Q: The target is a bacterial acyl carrier protein, with this sequence: MNERIEDRLKSMIVERLFLKIPPESIQEDASLIDVYGVDSVSLLELVVGIEELFGIQLGDDDFSVQHFETVSSLAAFVRQKQAPG

The starting design is a 66-residue minibinder: SLTEAEAIAGLKIQRDGFKEARAALRAVEQGEDQDEEIARTLRTIMMTHGIIFSIYWRALKEILAQ

The predicted pose of the binder on its target:
């Protein structure tokens, strides 16, 4: 059974960052920093979490603040990395 | 002064070091007896990688904003 990328991201974020909310309550277009308090030290947890969850690796051009603004932007990035060329 | 390439290399090094330390921590947590000091050390190593990663991340942002 395949979950939406966004739903898998929500579960990962709650688990790795120890948020005290249900994953389904995360709004996909809300700022992770401003609304959910994801700070720059937690960013490495997200990077590693995404790489492990989706089997991808961030390359030189992938370290962009825009990718990590929201669940929607993260999901778009994951889809980009998984797409065939 | 720090270049874009040096900042990206730093980010990649910290990501790889964090993954290695976390794999070692998982192995320790599956073991028994005498592992708590090692586990604490590995958690500290992981946190240190996160802190250094954030420093390189901010540096890269500033480089790209110029």
């Amino acid at each position: 059974m395949n979950e939406r990328i966004e739903d898998r991201l929500k579960s990962m974020i709650v688990e790795r960052l120890f948020l005290k909310i249900p994953p389904e309550s995360i709004q996909e277009d809300a700022s992770l920093i401003d609304v959910y308090g994801v700070d720059s030290v937690s960013l490495l947890e997200l990077v590693v979490g995404i790489e492990e969850l989706f089997g991808i690796q961030l390359g030189d051009d992938d370290f962009s603040v825009q990718h990590f603004e929201t669940v929607s932007s993260l999901a778009a990035f994951v889809r980009q990395k998984q797409a065939p060329g | 002064s720090l270049t874009e390439a040096e900042a990206i290399a730093g980010l990649k090094i910290q990501r790889d070091g964090f993954k290695e330390a976390r794999a070692a921590l998982r192995a320790v947590e599956q073991g028994e007896d005498q592992d708590e000091e090692i586990a604490r050390t590995l958690r500290t190593i992981m946190m240190t990688h996160g802190i250094i990663f954030s420093i390189y991340w901010r540096a890269l942002k500033e480089i790209l904003a110029q």

How does it sit on the target?

A: All structures and binding outcomes here are computed rather than measured. The binder lays two helices against the target. On helix 1, Ile8, Leu11 and Lys12 meet the target loop bearing Asp60 and Phe63, while Arg15, Phe18, Lys19, Arg22 and Arg26 follow the target's helical stretch from Leu44 to Glu52. On helix 2, Phe53, Ser54, Trp57, Leu60 and Lys61 cover a mostly nonpolar patch that includes the target's Leu43, Leu44, Phe63 and Val65.

Q: In the first round, how should L60F rank against the starting design for binding?

A: About level, by prediction. Binder Leu60, on helix 2, rests against target Phe63, and phenylalanine does the same. Binder Ser54 picks up target Val41, while binder Phe53 loses target Val47. The larger ring seems to add little, and the starting design remains the parent sequence, the best so far and the basis for the next replacement.

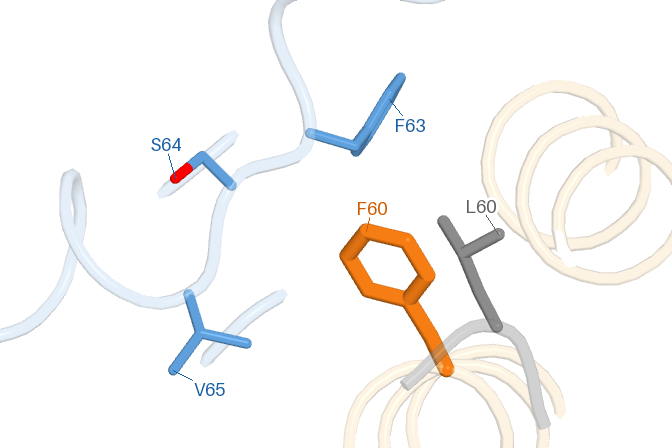
L60F near target Phe63, Ser64 and Val65, with the old side chain in gray, the new one in orange and target residues in blue. Only one of the repeated predictions is pictured each time, with dashes for its possible hydrogen bonds; the text goes by what most predictions agree on, which may be fewer bonds.

Q: What verdict describes the binding consequence of I8N?

A: Decline, and the predicted drop is large. Binder Ile8, on helix 1, lies against target Asp60. With asparagine, the binder cannot be placed reliably, so there are no new contacts to interpret. A small polar amide may be a poor substitute for isoleucine's nonpolar bulk.

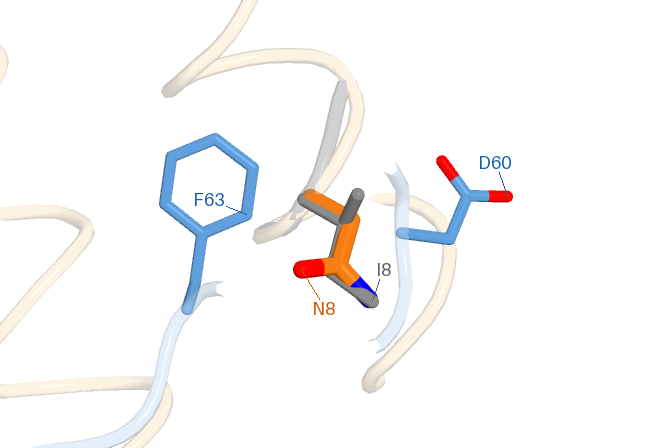
I8N laid onto the earlier design's pose, with target Asp60 and Phe63.

Q: True or false: K19D would outperform the parent sequence.

A: False, it is predicted to bind far worse. Binder Lys19, on helix 1, lies across target Val48 and Glu51 and forms a salt bridge with the latter. The variant's position on the target is too uncertain to describe, but aspartate plausibly trades that attraction for repulsion and is too short to cover the valine.

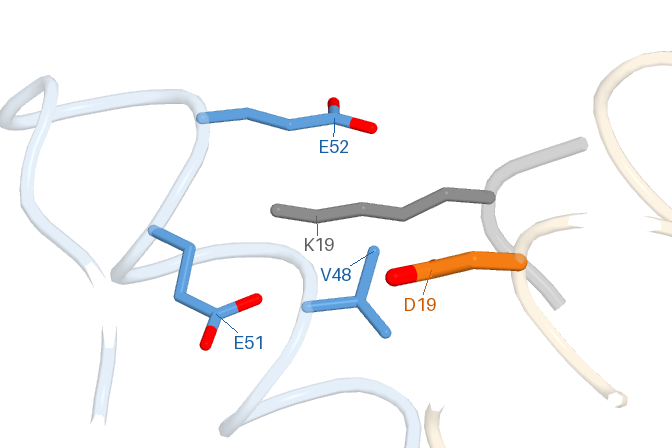
K19D with target Val48, Glu51 and Glu52.

Q: What would you expect from R58D?

A: Expect stronger binding, probably. Binder Arg58, on helix 2, has no consistent partner on the target. Aspartate only grazes target Ser40, and binder Ser54 gains contact with target Val41. These small changes do not clearly explain the improvement. R58D is carried into the parent sequence.

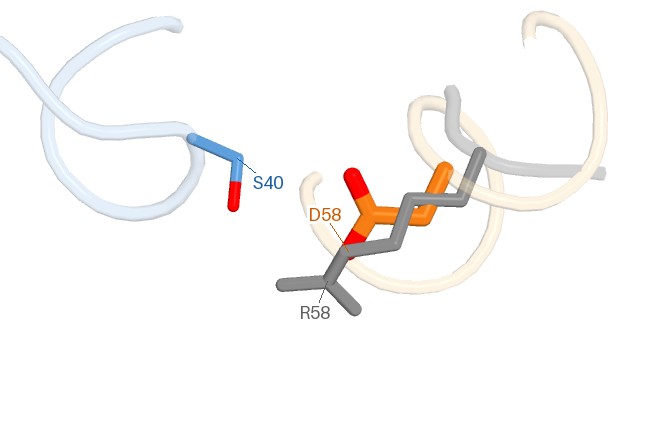
R58D beside target Ser40.

Q: Is R22Q something I'd regret ordering, binding-wise?

A: No, predicted binding improves greatly. Binder Arg22, on helix 1, forms salt bridges with target Glu45 and Glu52, but also sits close to the positive charge of target Arg16. Neutral glutamine, able to both donate and accept hydrogen bonds, bonds to Arg16 and Glu52 alike. Relieving the repulsion apparently outweighs losing the bridges. The parent sequence now carries R22Q and R58D.

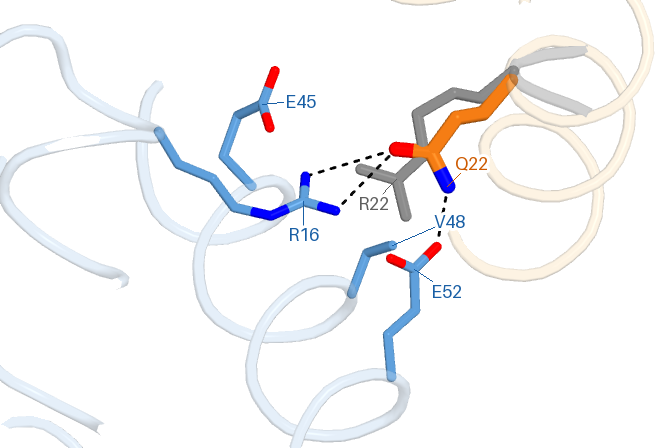
R22Q with target Arg16, Glu45, Val48 and Glu52.

Q: If K12E were made, would the binder lose grip?

A: Yes, its modelled grip loosens. Binder Lys12, on helix 1, makes a salt bridge to target Asp60 and leans on target Phe63. Glutamate keeps the contact with the ring but puts a negative charge beside Asp60, which probably accounts for the loss. Lys12 stays.

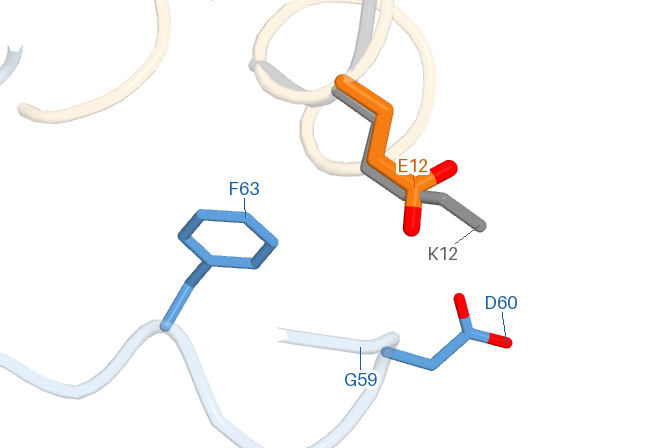
K12E with target Gly59, Asp60 and Phe63.

Q: Where should R15Q rank against the parent sequence?

A: Far below it in predicted binding. Binder Arg15, on helix 1, lies against target Leu44, Glu51 and Gln57, forms a salt bridge with Glu51 and hydrogen-bonds to the backbone of target Leu58. Glutamine keeps only the Leu44 contact and a hydrogen bond to Glu51, and binder Trp57 comes off target Phe63. The site seems to need arginine's reach and charge.

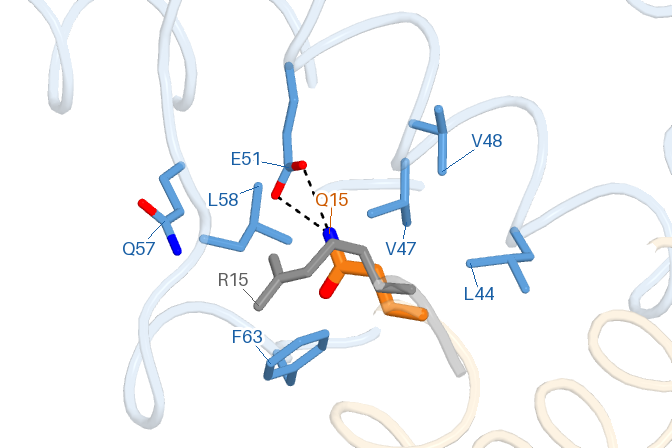
R15Q with target residues including Leu44, Glu51, Gln57 and Leu58.

Q: What does L60E do to binding?

A: Decline, according to the prediction. In the current parent sequence, Leu60 only brushes target Phe63. Glutamate skims target Phe63, Ser64 and Val65 without gaining a firm interaction. A charge with no partner beside this largely nonpolar patch is a likely cost, and the replacement is dropped.

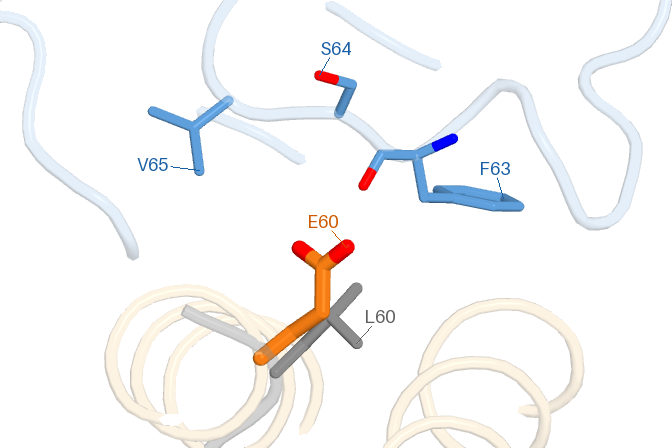
L60E with target Phe63, Ser64 and Val65.

Q: True or false: D58E would bind better than the parent sequence.

A: False, the two are predicted to roughly tie. Aspartate and glutamate at binder position 58 both make only glancing contact with target Ser40. The charge is the same and the extra methylene finds no new partner, so Asp58 stays.

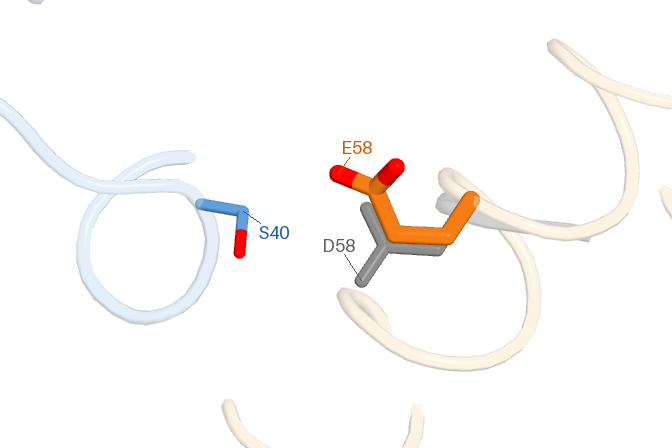
D58E beside target Ser40.

Q: What should I expect if R15Y is applied?

A: Expect much weaker binding. Tyrosine lies against target Leu44, Val47, Val48, Glu51 and Phe63 and hydrogen-bonds to Glu51, but it lacks binder Arg15's salt bridge and bond to the target's Leu58 backbone.

Other contacts shift too. Binder Lys12 gains packing against target Gly59 and Asp60, and binder Trp57 reaches target Ile33. Meanwhile binder Ile8 leaves target Asp60, and binder Gln22 loses its hydrogen bonds to target Arg16 and Glu52. The added packing apparently cannot make up for the lost polar interactions.

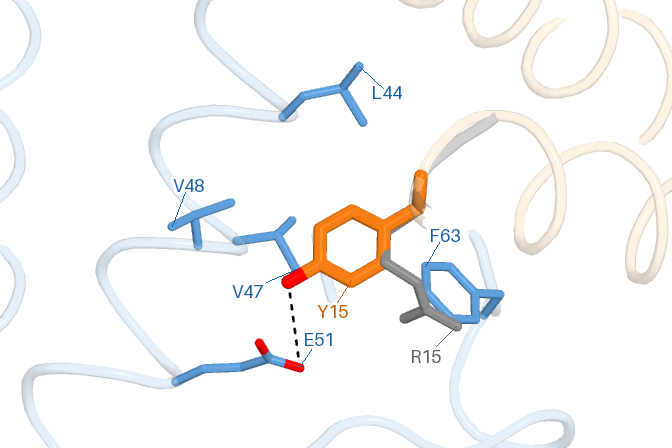
R15Y, with the old binder laid onto the new pose, near target Leu44, Val47, Val48, Glu51 and Phe63.

Q: Would I regret ordering I8H?

A: Probably, since predicted binding gets far worse. In this parent sequence, Ile8 touches both Asp60 and Phe63 of the target. Histidine stays against Asp60 and hydrogen-bonds to its backbone but loses Phe63, and binder Arg15 no longer packs against target Glu51. Taken with I8N, this suggests that the position prefers a nonpolar side chain, even when a polar one finds a hydrogen bond.

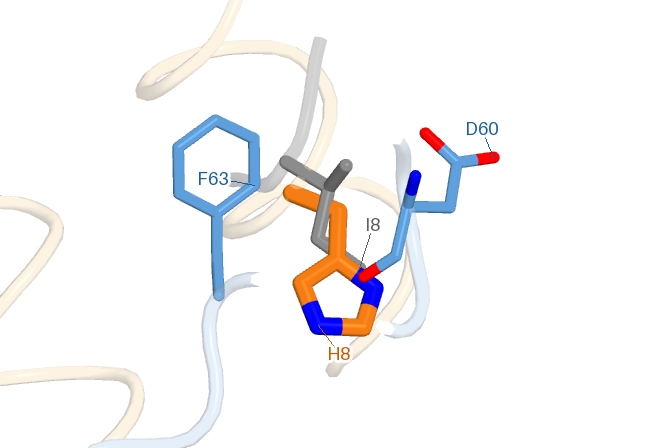
I8H with target Asp60 and Phe63.

Q: Would F18K loosen the binder's grip?

A: No, the computed grip stays about the same. Binder Phe18, on helix 1, covers target Leu44, Glu45 and Val48. Lysine's long chain touches the same residues and adds a salt bridge to Glu45. That bridge may just offset the loss of the ring's broad nonpolar surface. The parent sequence keeps Phe18.

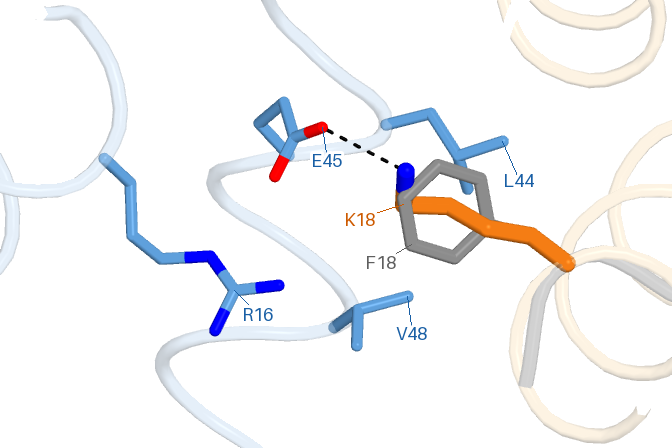
F18K with target Arg16, Leu44, Glu45 and Val48.

Q: How should R15M rank against the parent sequence?

A: Far below it, as modelled. Methionine fits against target Leu44, Val47, Glu51 and Phe63, but can make neither binder Arg15's salt bridge to Glu51 nor its hydrogen bond to the target's Leu58 backbone. Binder Phe53 also loses target Phe63. As in the glutamine and tyrosine rounds, the missing piece appears to be arginine's charged, hydrogen-bonding tip.

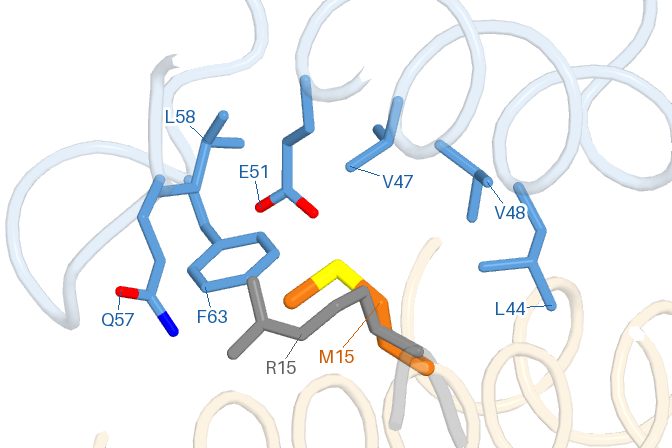
R15M with target residues including Leu44, Val47, Glu51, Leu58 and Phe63.

Q: Can you give the binding consequence of L60Y?

A: None, or close to it, in the prediction. Tyrosine at binder position 60 settles against target Phe63, which leucine only grazes. As with phenylalanine, an aromatic ring here brings no evident benefit, so Leu60 stays.

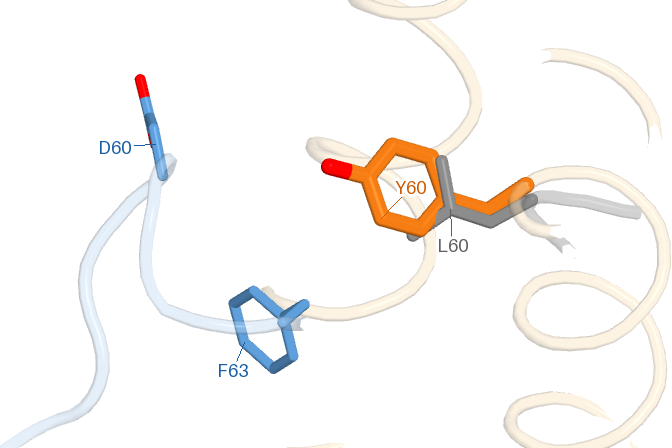
L60Y with target Asp60 and Phe63.

Q: True or false: L11I would outperform the parent sequence.

A: False, their predicted binding is about equal. Binder Leu11, on helix 1, sits against target Phe63, and so does isoleucine, although binder Phe53 loses its contact with that ring. Either nonpolar shape seems to serve, and Leu11 is retained.

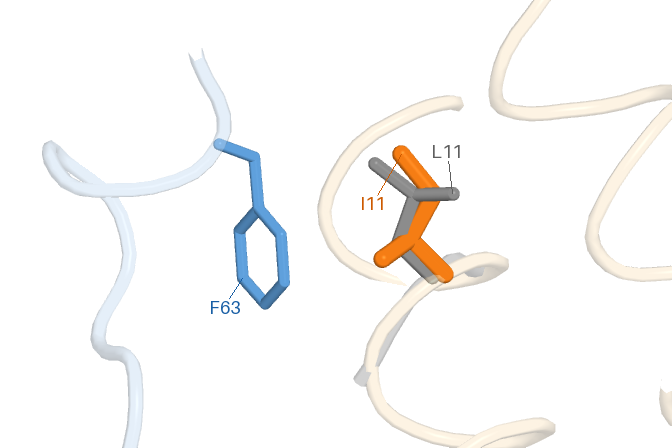
L11I beside target Phe63.

Q: What would you expect of F53V against the target?

A: Expect far weaker binding, most likely. Binder Phe53, on helix 2, nestles among target Leu43, Leu44 and Phe63, whereas valine touches only target Ser40 and Leu44. Binder Arg15 also loses its packing against target Leu44, Glu51 and Gln57, though binder Leu60 gains target Val65. The smaller side chain probably underfills the nonpolar patch and disturbs how the other helix sits.

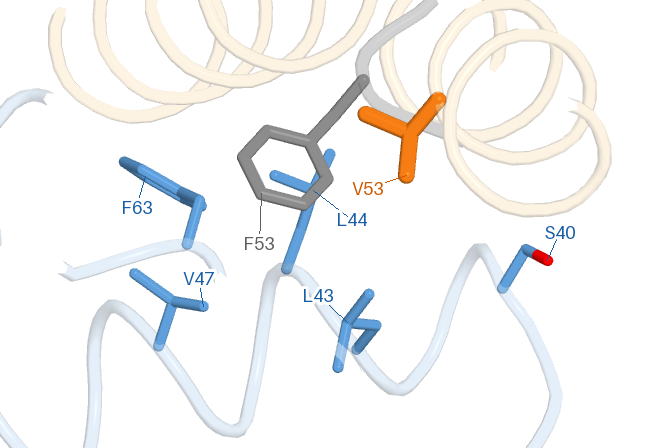
F53V with target Ser40, Leu43, Leu44, Val47 and Phe63.

Q: Binding-wise, is G50K a replacement I'd regret?

A: No, it improves predicted binding. Binder Gly50, on helix 2, has no side chain and scarcely reaches target Val41 and Leu44. Lysine extends along target Val41, Leu44 and Glu45 and forms a salt bridge with Glu45. F18K also reaches that glutamate, but here no ring is given up, which may explain the different result. G50K joins the parent sequence.

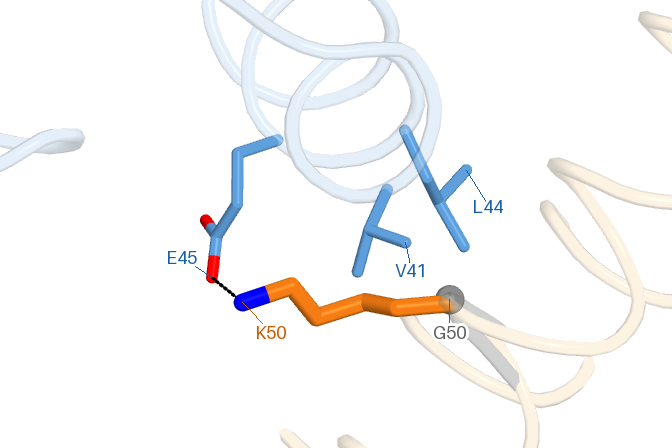
G50K with target Val41, Leu44 and Glu45.

Q: If L60Y were made on this new parent sequence, would it lose grip?

A: No, the predicted grip is roughly unchanged. Where binder Leu60 lightly touches target Phe63, tyrosine lies against it and hydrogen-bonds to its backbone. That bond may do little more than replace bonds to water, and the replacement is not kept.

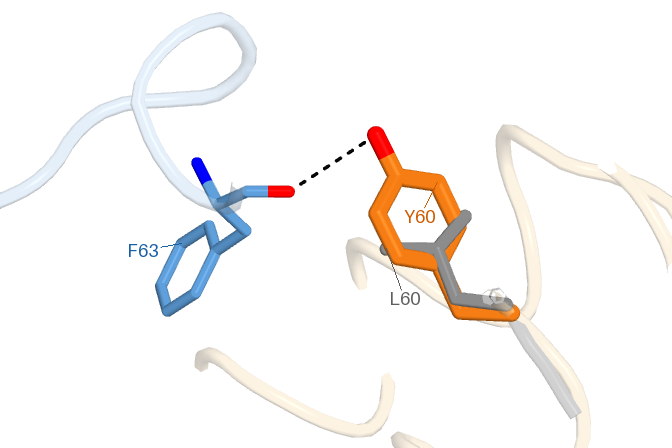
L60Y beside target Phe63.

Q: Which design comes out best overall?

A: The one carrying R22Q, G50K and R58D. It is predicted to bind far better than the starting design, and its interface is modelled with confidence. Its sequence is: SLTEAEAIAGLKIQRDGFKEAQAALRAVEQGEDQDEEIARTLRTIMMTHKIIFSIYWDALKEILAQ

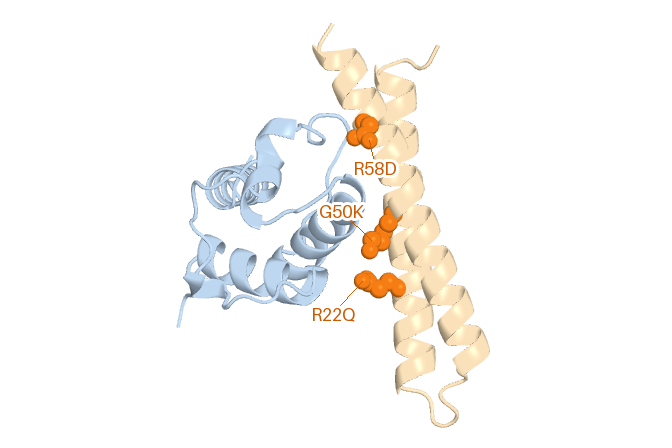
The whole final complex, with the target in pale blue, the binder in pale orange and the side chains from R22Q, G50K and R58D as orange spheres.

Q: What does this target want from a binder?

A: The predictions favor nonpolar cover for the target's Leu43, Leu44 and Phe63. Binder Phe53 supplies a large ring that valine cannot replace, and Trp57 spreads over the same patch, though it is never varied. Position 8 does best with isoleucine among the residues tried, and position 11 accepts leucine or isoleucine.

Around that core, they favor positive binder residues facing the target's acids: Lys12 at Asp60, Arg15 and Lys19 at Glu51, and Lys50 at Glu45. Arg15 also bonds to the target backbone, and none of its tried substitutes comes close. At binder position 22, near target Arg16, neutral glutamine is preferred to arginine.

Other binder positions allow some choice: phenylalanine or lysine at 18, either acid at 58, and leucine, phenylalanine or tyrosine at 60. The predictions argue against acids at 12, 19 and 60, polar residues at 8, shrinking Phe53, and trading Arg15's polar interactions for more packing.